The target is a bacterial phosphate-binding protein: MTMTTRKRFLCLLCCGLQACAASRELAPSATSIRIKGSDTMITLVQRWAEEFMQRHPSFAVYVEGGGTAAGIAALIKGEVEISAASRPLRAVEARQLAVRHHNVGVASLVAKDGLSIYLHPGNPVRNLGLAQVRDIYLGKIKSWREVGGRDEPIVALSRSPNSGTYLYFQEHVLDGQAYGSHVISLPTTAAIVAAVEKDSTALGYGGIAYGRQLVHCSIEGVSPTVAAVRRDLYPITRYLYLYTAEKPRGAAKLFIDWVLSKEGQRLVKEVDYVPLFEVP

The starting design is a 93-residue minibinder: MKEGEVEIKEKVIGNYYFVTAKYKSKKTLNAEKFFEELDKLELPPDDENLPIMLLEGDEGIRSLKVFLKDEEDKEKLKEFLKKFLEEQLKEEE

Co-folded model of the target and the binder:
């Protein structure tokens, strides 16, 4: 019973064991895609990676934040195939790519985003003018009473200078002016959200997909919704990028092409980013 | 767009003048030579903040965008981009 039954059991399971052995003999997932960059894009890129891997199970997609500058540095060093960026490359970064990779870097425009002003739910302010936001970050407006709020000091939060978000906000909201010395820099969008959540006198900025538990202030009477950003009605709007060191090839090209497809752009809408074109 | 053609456009967005060169090429941009020749223009020293974007489209169509803050340098850049890319395209034949 023991040896014959075991031998027949193994033989009866040979189709199943051979299917399991054939499954073990299937090439492991050999292709990886490493993506690093913008904290603004981290949720979106993670969703893209998850859905892409469901459709392409032979690929492993690894996603890491750290900010746009850190992602570009990793791309230059050859540590990642793709950098997620919330701004274009700077010339110095493109020069480093040229020396290391013989290319200036290739941008793929993959989504739009609005920059929200995050407020604590207990702050009664719901709308700011663009000039008021600017004057807060320049230090010309110092109390919430000056903009219809409580008589409390404003705690203004920014990203660090290595962030594409910091540079974009400076350029497009501050008109290229320096941030006031009172502004507190934090390393990530998540850190800004956490700080605003804990302090009803704080404000900060970041992508519309972050800080769902916070108030997203209307600017010039326009809420930072997907529709308002896509239609260019919301005043603080930007493109989001995937960068490669050279023209996308192989796994990177397949991923980026899928991101730009109707399926990839539906995920943009699903996570409250702004797709490049209308999706159902 | 025909192979060998370079279209130059400009646009103002925020504080930048965007100079865009649209072209069709069989080869990627010669990046090292591009920066060597760009440096000869002696543009303002804020080189570190000069945004550069290369977009790769279908059928070898590319858009090279270079962002400037100074209107005078915009015309130098337009002339440079057109000449540089035309020379690269001629070398591709």
């Amino acid at each position: 019973m023991t040896m014959t039954t075991r031998k027949r059991f193994l033989c009866l399971l040979c189709c199943g064991l051979q299917a399991c052995a054939a499954s073990r003999e299937l090439a492991p997932s050999a292709t990886s895609i490493r993506i690093k960059g913008s904290d603004t894009m981290i949720t979106l890129v993670q969703r893209w990676a998850e859905e892409f891997m469901q459709r392409h199970p032979s690929f492993a997609v690894y996603v890491e934040g750290g900010g746009t500058a850190a992602g570009i540095a990793a791309l230059i060093k050859g540590e990642v195939e793709i950098s997620a960026a919330s701004r274009p490359l700077r010339a110095v970064e493109a020069r480093q790519l040229a020396v290391r990779h013989h290319n200036v870097g290739v941008a793929s425009l993959v989504a739009k985003d609005g920059l929200s002003i995050y407020l604590h739910p207990g702050n009664p302010v719901r709308n700011l003018g663009l000039a008021q936001v600017r004057d807060i970050y320049l230090g010309k407006i110092k109390s919430w009473r000056e903009v219809g709020g409580r008589d409390e000091p404003i705690v203004a939060l920014s990203r660090s200078p290595n962030s594409g978000t910091y540079l974009y906000f400076q350029e497009h909201v501050l008109d290229g002016q320096a941030y006031g010395s009172h502004v507190i820099s934090l390393p990530t969008t998540a850190a800004i959200v956490a700080a605003v959540e804990k302090d009803s006198t704080a404000l900060g900025y970041g992508g519309i997909a972050y800080g769902r538990q916070l108030v997203h202030c209307s600017i010039e009477g326009v809420s930072p919704t997907v529709a308002a950003v896509r239609r260019d009605l919301y005043p603080i709007t930007r493109y989001l990028y995937l960068y490669t060191a050279e023209k996308p090839r192989g796994a990177a090209k397949l991923f980026i092409d899928w991101v730009l497809s109707k399926e990839g752009q539906r995920l943009v809408k699903e996570v409250d980013y702004v797709p490049l074109f209308e999706v159902p | 767009m025909k192979e060998g053609e370079v279209e130059i456009k400009e646009k103002v967005i925020g504080n930048y003048y965007f100079v865009t060169a649209k072209y069709k090429s069989k080869k990627t941009l010669n990046a090292e030579k591009f920066f060597e020749e760009l440096d000869k223009l002696e543009l303002p020293p804020d080189d570190e903040n000069l945004p550069i974007m290369l977009l790769e489209g279908d059928e070898g169509i590319r858009s090279l965008k270079v962002f400037l803050k100074d209107e005078e340098d915009k015309e130098k850049l337009k002339e440079f981009l057109k000449k540089f890319l035309e020379e690269q395209l001629k070398e591709e034949e």

The site spans target residues Pro88 to Leu109, including a short helix bearing Ala91, Ala94, Arg95 and Ala98, with Tyr241 and Lys247 nearby. The binder meets it mainly with its first helix and third strand, whose Ile52 and Leu54 form backbone hydrogen bonds with target Leu89 and Ala107. All structures and binding effects here are computed, not measured. Each round changes binder residues in the running best, initially the starting design.

Would Met53 to Trp with Glu56 to Ile alter how the binder holds the target? Yes, predicted binding is far weaker. On the third strand, Met53 rests against target Pro88, Ala107 and Tyr241, and Glu56 against target Val106 and Lys247. The variant cannot be placed reliably. Tryptophan may be too bulky, or isoleucine may suit the lysine poorly.

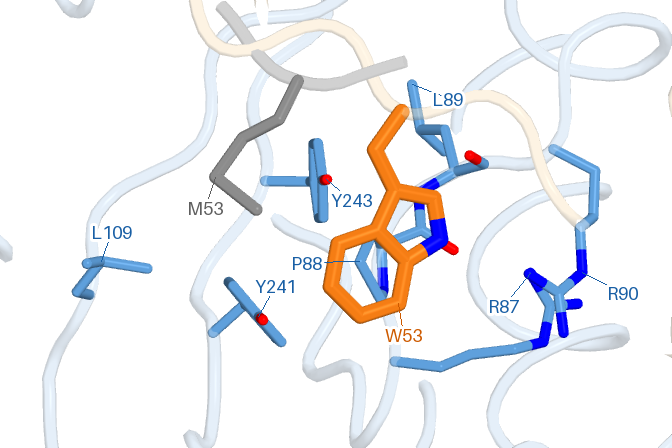
Met53 to Trp, overlaid on the earlier pose, with the old side chain gray, the new one orange and target residues, including Pro88 and Tyr241, blue. Here and below, any dashes link polar atoms that lie close in one sampled model; the description keeps to bonds found in a majority of the models.

Should Leu50 to Ile be avoided? Not necessarily; it is predicted to be neutral, and is not kept. This loop residue bonds to target Ala91 backbone to backbone, which isoleucine does too. An added contact between binder Met53 and target Leu109 brings no evident benefit.

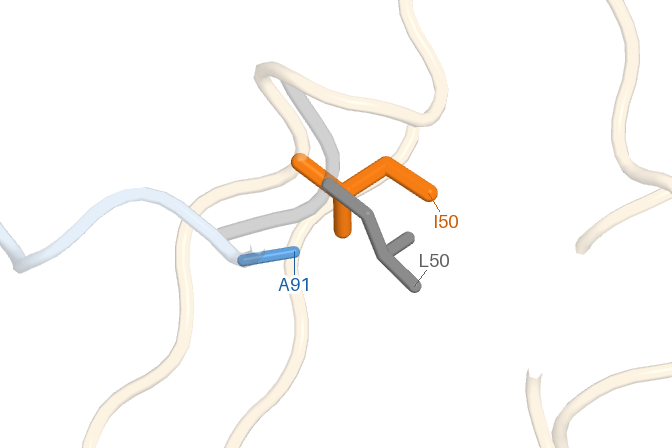
Leu50 to Ile beside target Ala91.

Is Asn15 to Leu with Phe35 to Tyr affinity-enhancing, affinity-reducing or neutral? Strongly affinity-reducing in the prediction, which yields no dependable binding arrangement. Loop residue Asn15 only grazes target Asp175, whereas Phe35, on the first helix, nestles among target Ala94, Arg95, Ala98 and Val104. That makes the tyrosine the likelier cause.

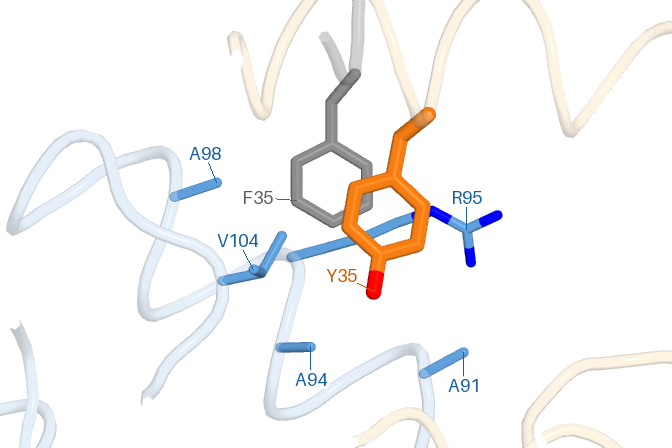
Phe35 to Tyr among target Ala94, Arg95, Ala98 and Val104.

Is it fair to say that Asn15 to Met with Ala31 to Thr outperforms the running best? No, modelled binding is on par, and neither is kept. Met15 stays peripheral, while Thr31 on the first helix preserves alanine's contacts with target Ala98 and Asn103. Binder Leu29 leaves target Val104 and binder Glu32 loses its hydrogen bond to target His102, so both interactions look dispensable.

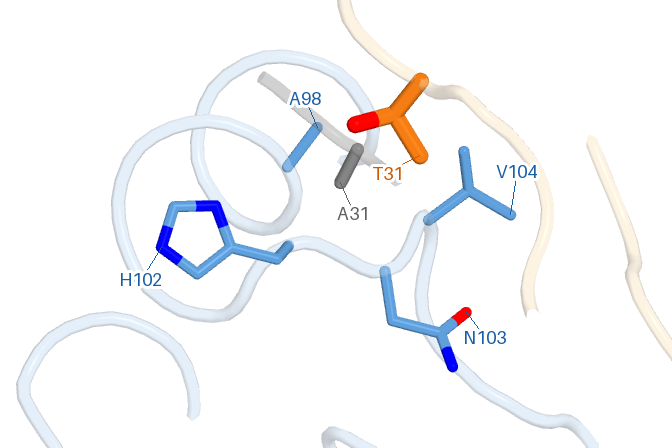
Ala31 to Thr near target Ala98 and Asn103.

Does the binder hold the target more tightly with Glu32 to Ile and Phe35 to Asp? No, computed binding is much weaker, with no trustworthy placement. Isoleucine cannot make the glutamate's hydrogen bond to target His102. Probably more serious, aspartate replaces a broad ring with a small charged group on a largely nonpolar patch.

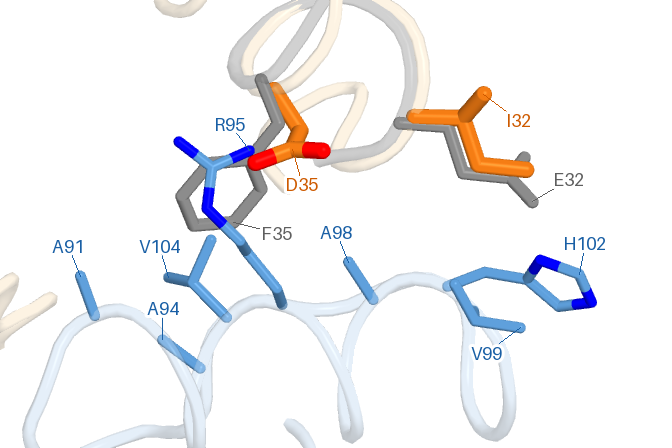
Phe35 to Asp and Glu32 to Ile, overlaid on the earlier pose near target Arg95, Ala98 and His102.

Would Glu32 to Lys with Leu55 to Gly make any difference to binding? Yes, it is expected to be far weaker, and the binder's position becomes uncertain. Leu55 covers target Ala107 and Leu109; glycine removes that side chain and may loosen the third strand. The charge reversal beside target His102 could also contribute.

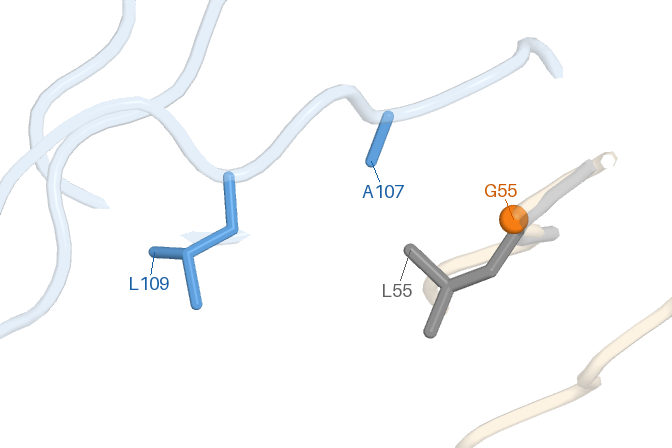
Leu55 to Gly opposite target Ala107 and Leu109.

Should Phe35 to His with Leu54 to Phe be avoided? Yes, predicted binding drops sharply, leaving no convincing complex. Histidine offers the target helix a smaller, more polar ring, while phenylalanine adds bulk where Leu54 meets target Val104. Either could spoil the fit.

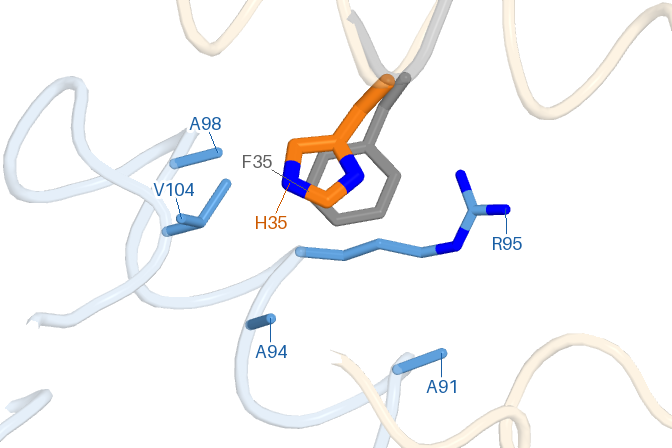
Phe35 to His, overlaid on the earlier pose near target Ala94, Arg95 and Ala98.

Does Phe35 to Tyr alone enhance affinity, reduce it or leave it unchanged? It greatly reduces predicted affinity, again without a reliable placement. One added hydroxyl is thus enough, with no change at binder Asn15. The patch around target Ala94, Ala98 and Val104 presumably lacks room or a hydrogen-bond partner for it.

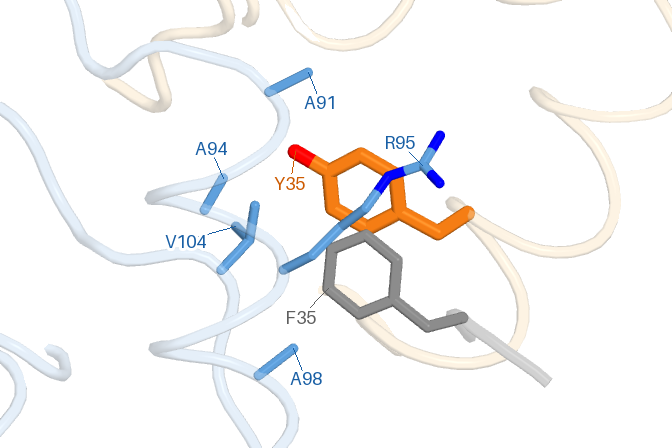
Phe35 to Tyr facing target Ala91, Ala94, Arg95 and Ala98.

Can Phe18 to Glu with Thr28 to Asn be said to outperform the running best? Yes, modelled binding improves, and both changes are carried forward. Position 18, on the second strand, has no lasting target contact before or after. In its loop, Asn28 merely brushes target Asn103, where threonine made a hydrogen bond, and binder Glu32 loses its bond to target His102. These contacts do not explain the gain.

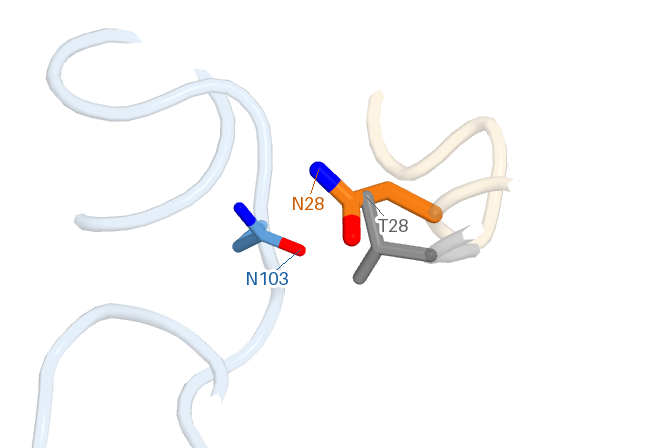
Thr28 to Asn beside target Asn103.

Does the variant with Ala31 to Glu and Asn49 to Asp bind more tightly than the new running best? No, predicted binding is weaker. Glu31 keeps target Ala98 but trades target Asn103 for His102, and binder Leu29 slips off target Val104. Loop position 49 still only skims target Arg90 and Ala91. Partly burying a charge at position 31 may be costly, though the changes are not separated.

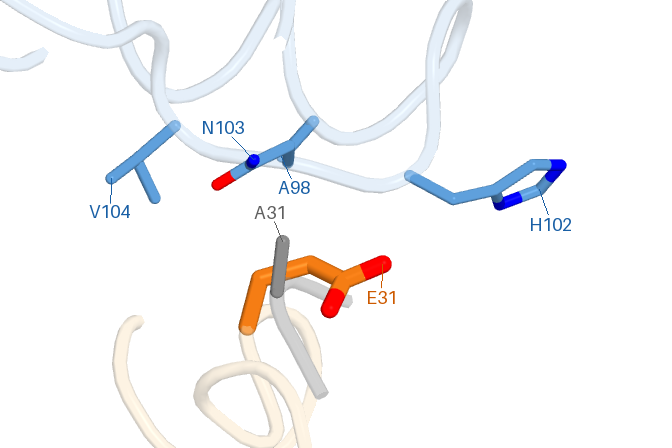
Ala31 to Glu near target Ala98, His102 and Asn103.

Would Asn15 to Thr with Glu56 to His leave binding any different? Yes, it is computed to be weaker. In the running best, Asn15 now hydrogen-bonds to target Asp175, and threonine loses that bond. His56 still lies against target Val106 and Lys247 but lacks a negative charge to complement the lysine. Either loss could matter.

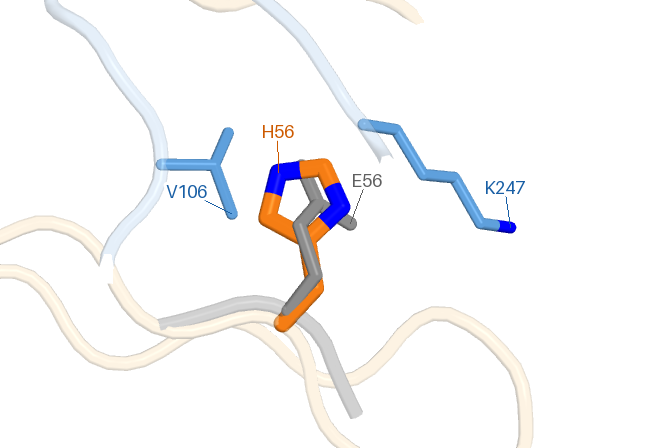
Glu56 to His beside target Val106 and Lys247.

Is Ala31 to Val with Leu54 to Tyr a pairing to avoid? Yes, modelled binding falls. Val31 adds contact with target Val104, Tyr54 with target Val106, and binder Lys11 gains a salt bridge to target Asp232. However, binder Met53 and Leu55 both lose target Ala107, suggesting that the larger side chains disturb how the strand sits.

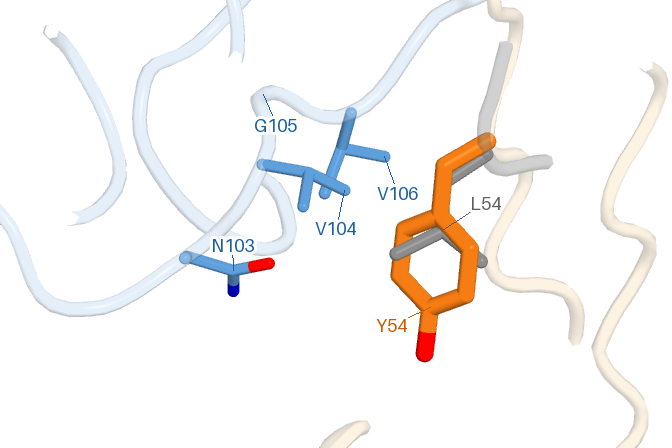
Leu54 to Tyr near target Val104 and Val106.

Is Leu38 to Met with Leu54 to Gly affinity-enhancing, affinity-reducing or neutral? Affinity-reducing, by prediction. Helix position 38 hardly reaches target Arg95 either way. Gly54 retains the backbone bond to target Ala107 but gives up target Val104, and binder Leu55 loses target Leu109. Backbone pairing seems to need nonpolar packing alongside it.

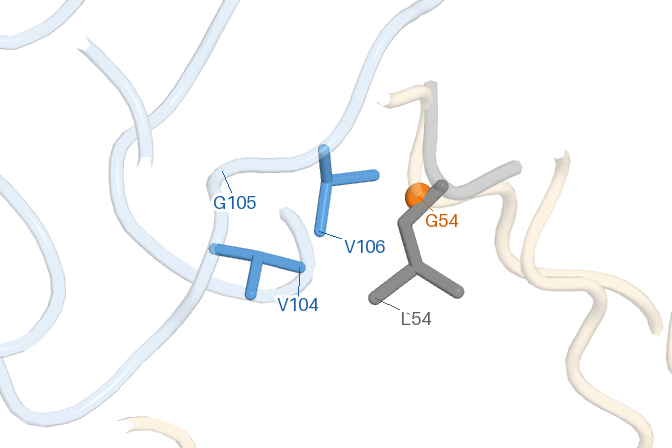
Leu54 to Gly opposite target Val104, Gly105 and Val106.

Is it accurate to say that Leu29 to Met with Ala31 to Phe beats the running best? No, computed binding is level, so neither is kept. Loop residue 29 gives up target Val104 and just reaches target His102. Phe31 keeps target Asn103 and exchanges target Ala98 for Val104, perhaps compensating.

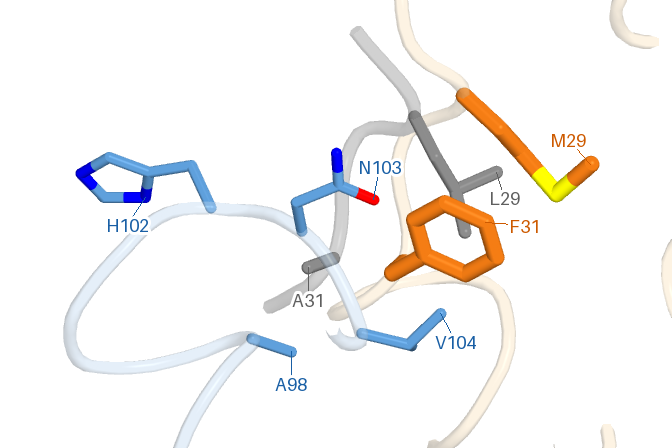
Ala31 to Phe and Leu29 to Met around target His102, Asn103 and Val104.

Does Pro45 to Glu tighten binding to the target? Yes, predicted binding is tighter, and the change is kept. The loop proline has no persistent target contact, whereas glutamate leans on target Ala91 and forms a salt bridge with target Arg95. Binder Lys11 and Asp47 also gain bridges to target Asp232 and Arg90, respectively. These charge pairs plausibly outweigh the contacts lost by binder Tyr16 and Leu50.

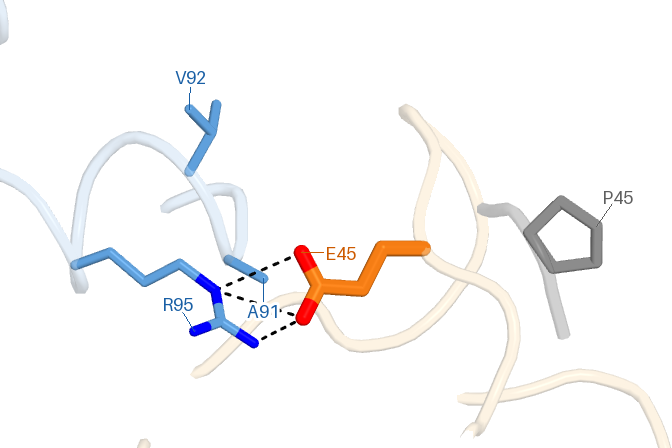
Pro45 to Glu near target Ala91, Val92 and Arg95, with the old binder overlaid on the new pose.

Would Gly57 to Asp with Val66 to Ile make the binder bind any differently? Yes, more strongly in the model, and both are carried forward. On the third strand, Asp57 gains a backbone hydrogen bond to target Lys247 where glycine had no stable contact; fourth-strand position 66 remains without one. Binder Asn28 bonds to the backbone of target His102, and binder Phe35 and Glu48 engage target Ala91, while binder Leu29 and Ala31 lose their packing. The interface appears to resettle, and neither change can be credited alone.

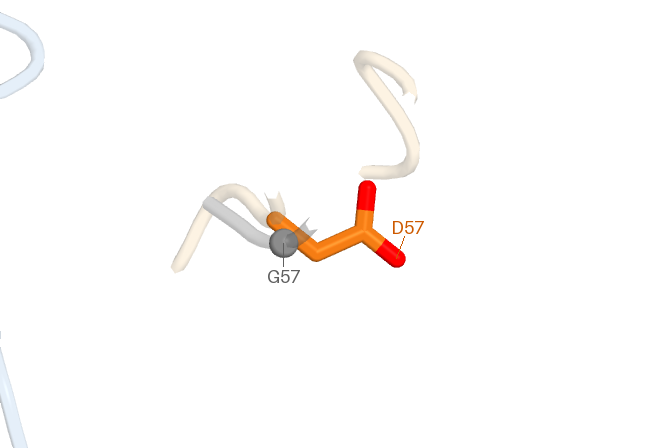
Gly57 to Asp, with no target residue near enough to be drawn.

Should Met53 to Asn with Lys69 to Arg be avoided? Not necessarily; predicted binding is about the same, and the running best stands. Asn53 retains methionine's neighbours and adds hydrogen bonds to target Tyr241 and Tyr243. Loop residue 69 goes from grazing target Asp175 to forming a salt bridge with it. These gains may be offset as binder Asp58 approaches the like-charged target Asp257 and binder Leu55 shifts from target Leu109 to Ala107.

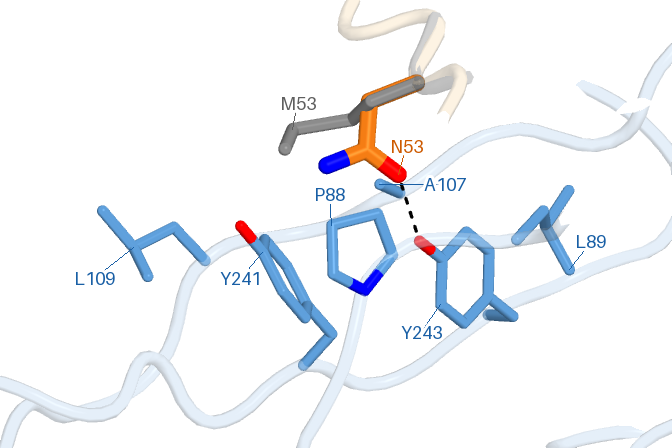
Met53 to Asn among target Pro88, Ala107, Tyr241 and Tyr243.

The best design overall, predicted to bind far better than the start, carries Phe18 to Glu, Thr28 to Asn, Pro45 to Glu, Gly57 to Asp and Val66 to Ile: MKEGEVEIKEKVIGNYYEVTAKYKSKKNLNAEKFFEELDKLELPEDDENLPIMLLEDDEGIRSLKIFLKDEEDKEKLKEFLKKFLEEQLKEEE

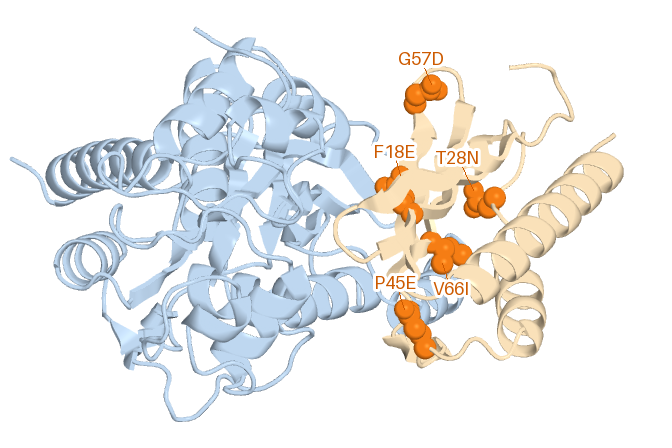
The final complex, with the target pale blue, the binder pale orange and side chains differing from the start as orange spheres.

For this target, the predictions favor a binder strand whose Ile52 and Leu54 pair with the backbone of target Leu89 and Ala107. Medium-sized side chains suit it: Leu54 on target Val104, Leu55 on target Leu109, and methionine, or possibly asparagine, at 53. Variants with glycine or large rings along this stretch fare worse, though each carries a second change. The clearest preference is phenylalanine at binder position 35, against the target helix; tyrosine is best avoided there, and probably histidine and aspartate. Binder positions 29, 31 and 50 look more tolerant, although glutamate at 31 is suspect.

Around this core, the predictions favor acidic binder residues near the target's positive charges: Asp39 at target Arg95, Glu56 and Asp57 by target Lys247, and Asp58 at target Lys253. Glutamate at binder position 45 is also favored, although its bridge to target Arg95 is not among the final design's contacts.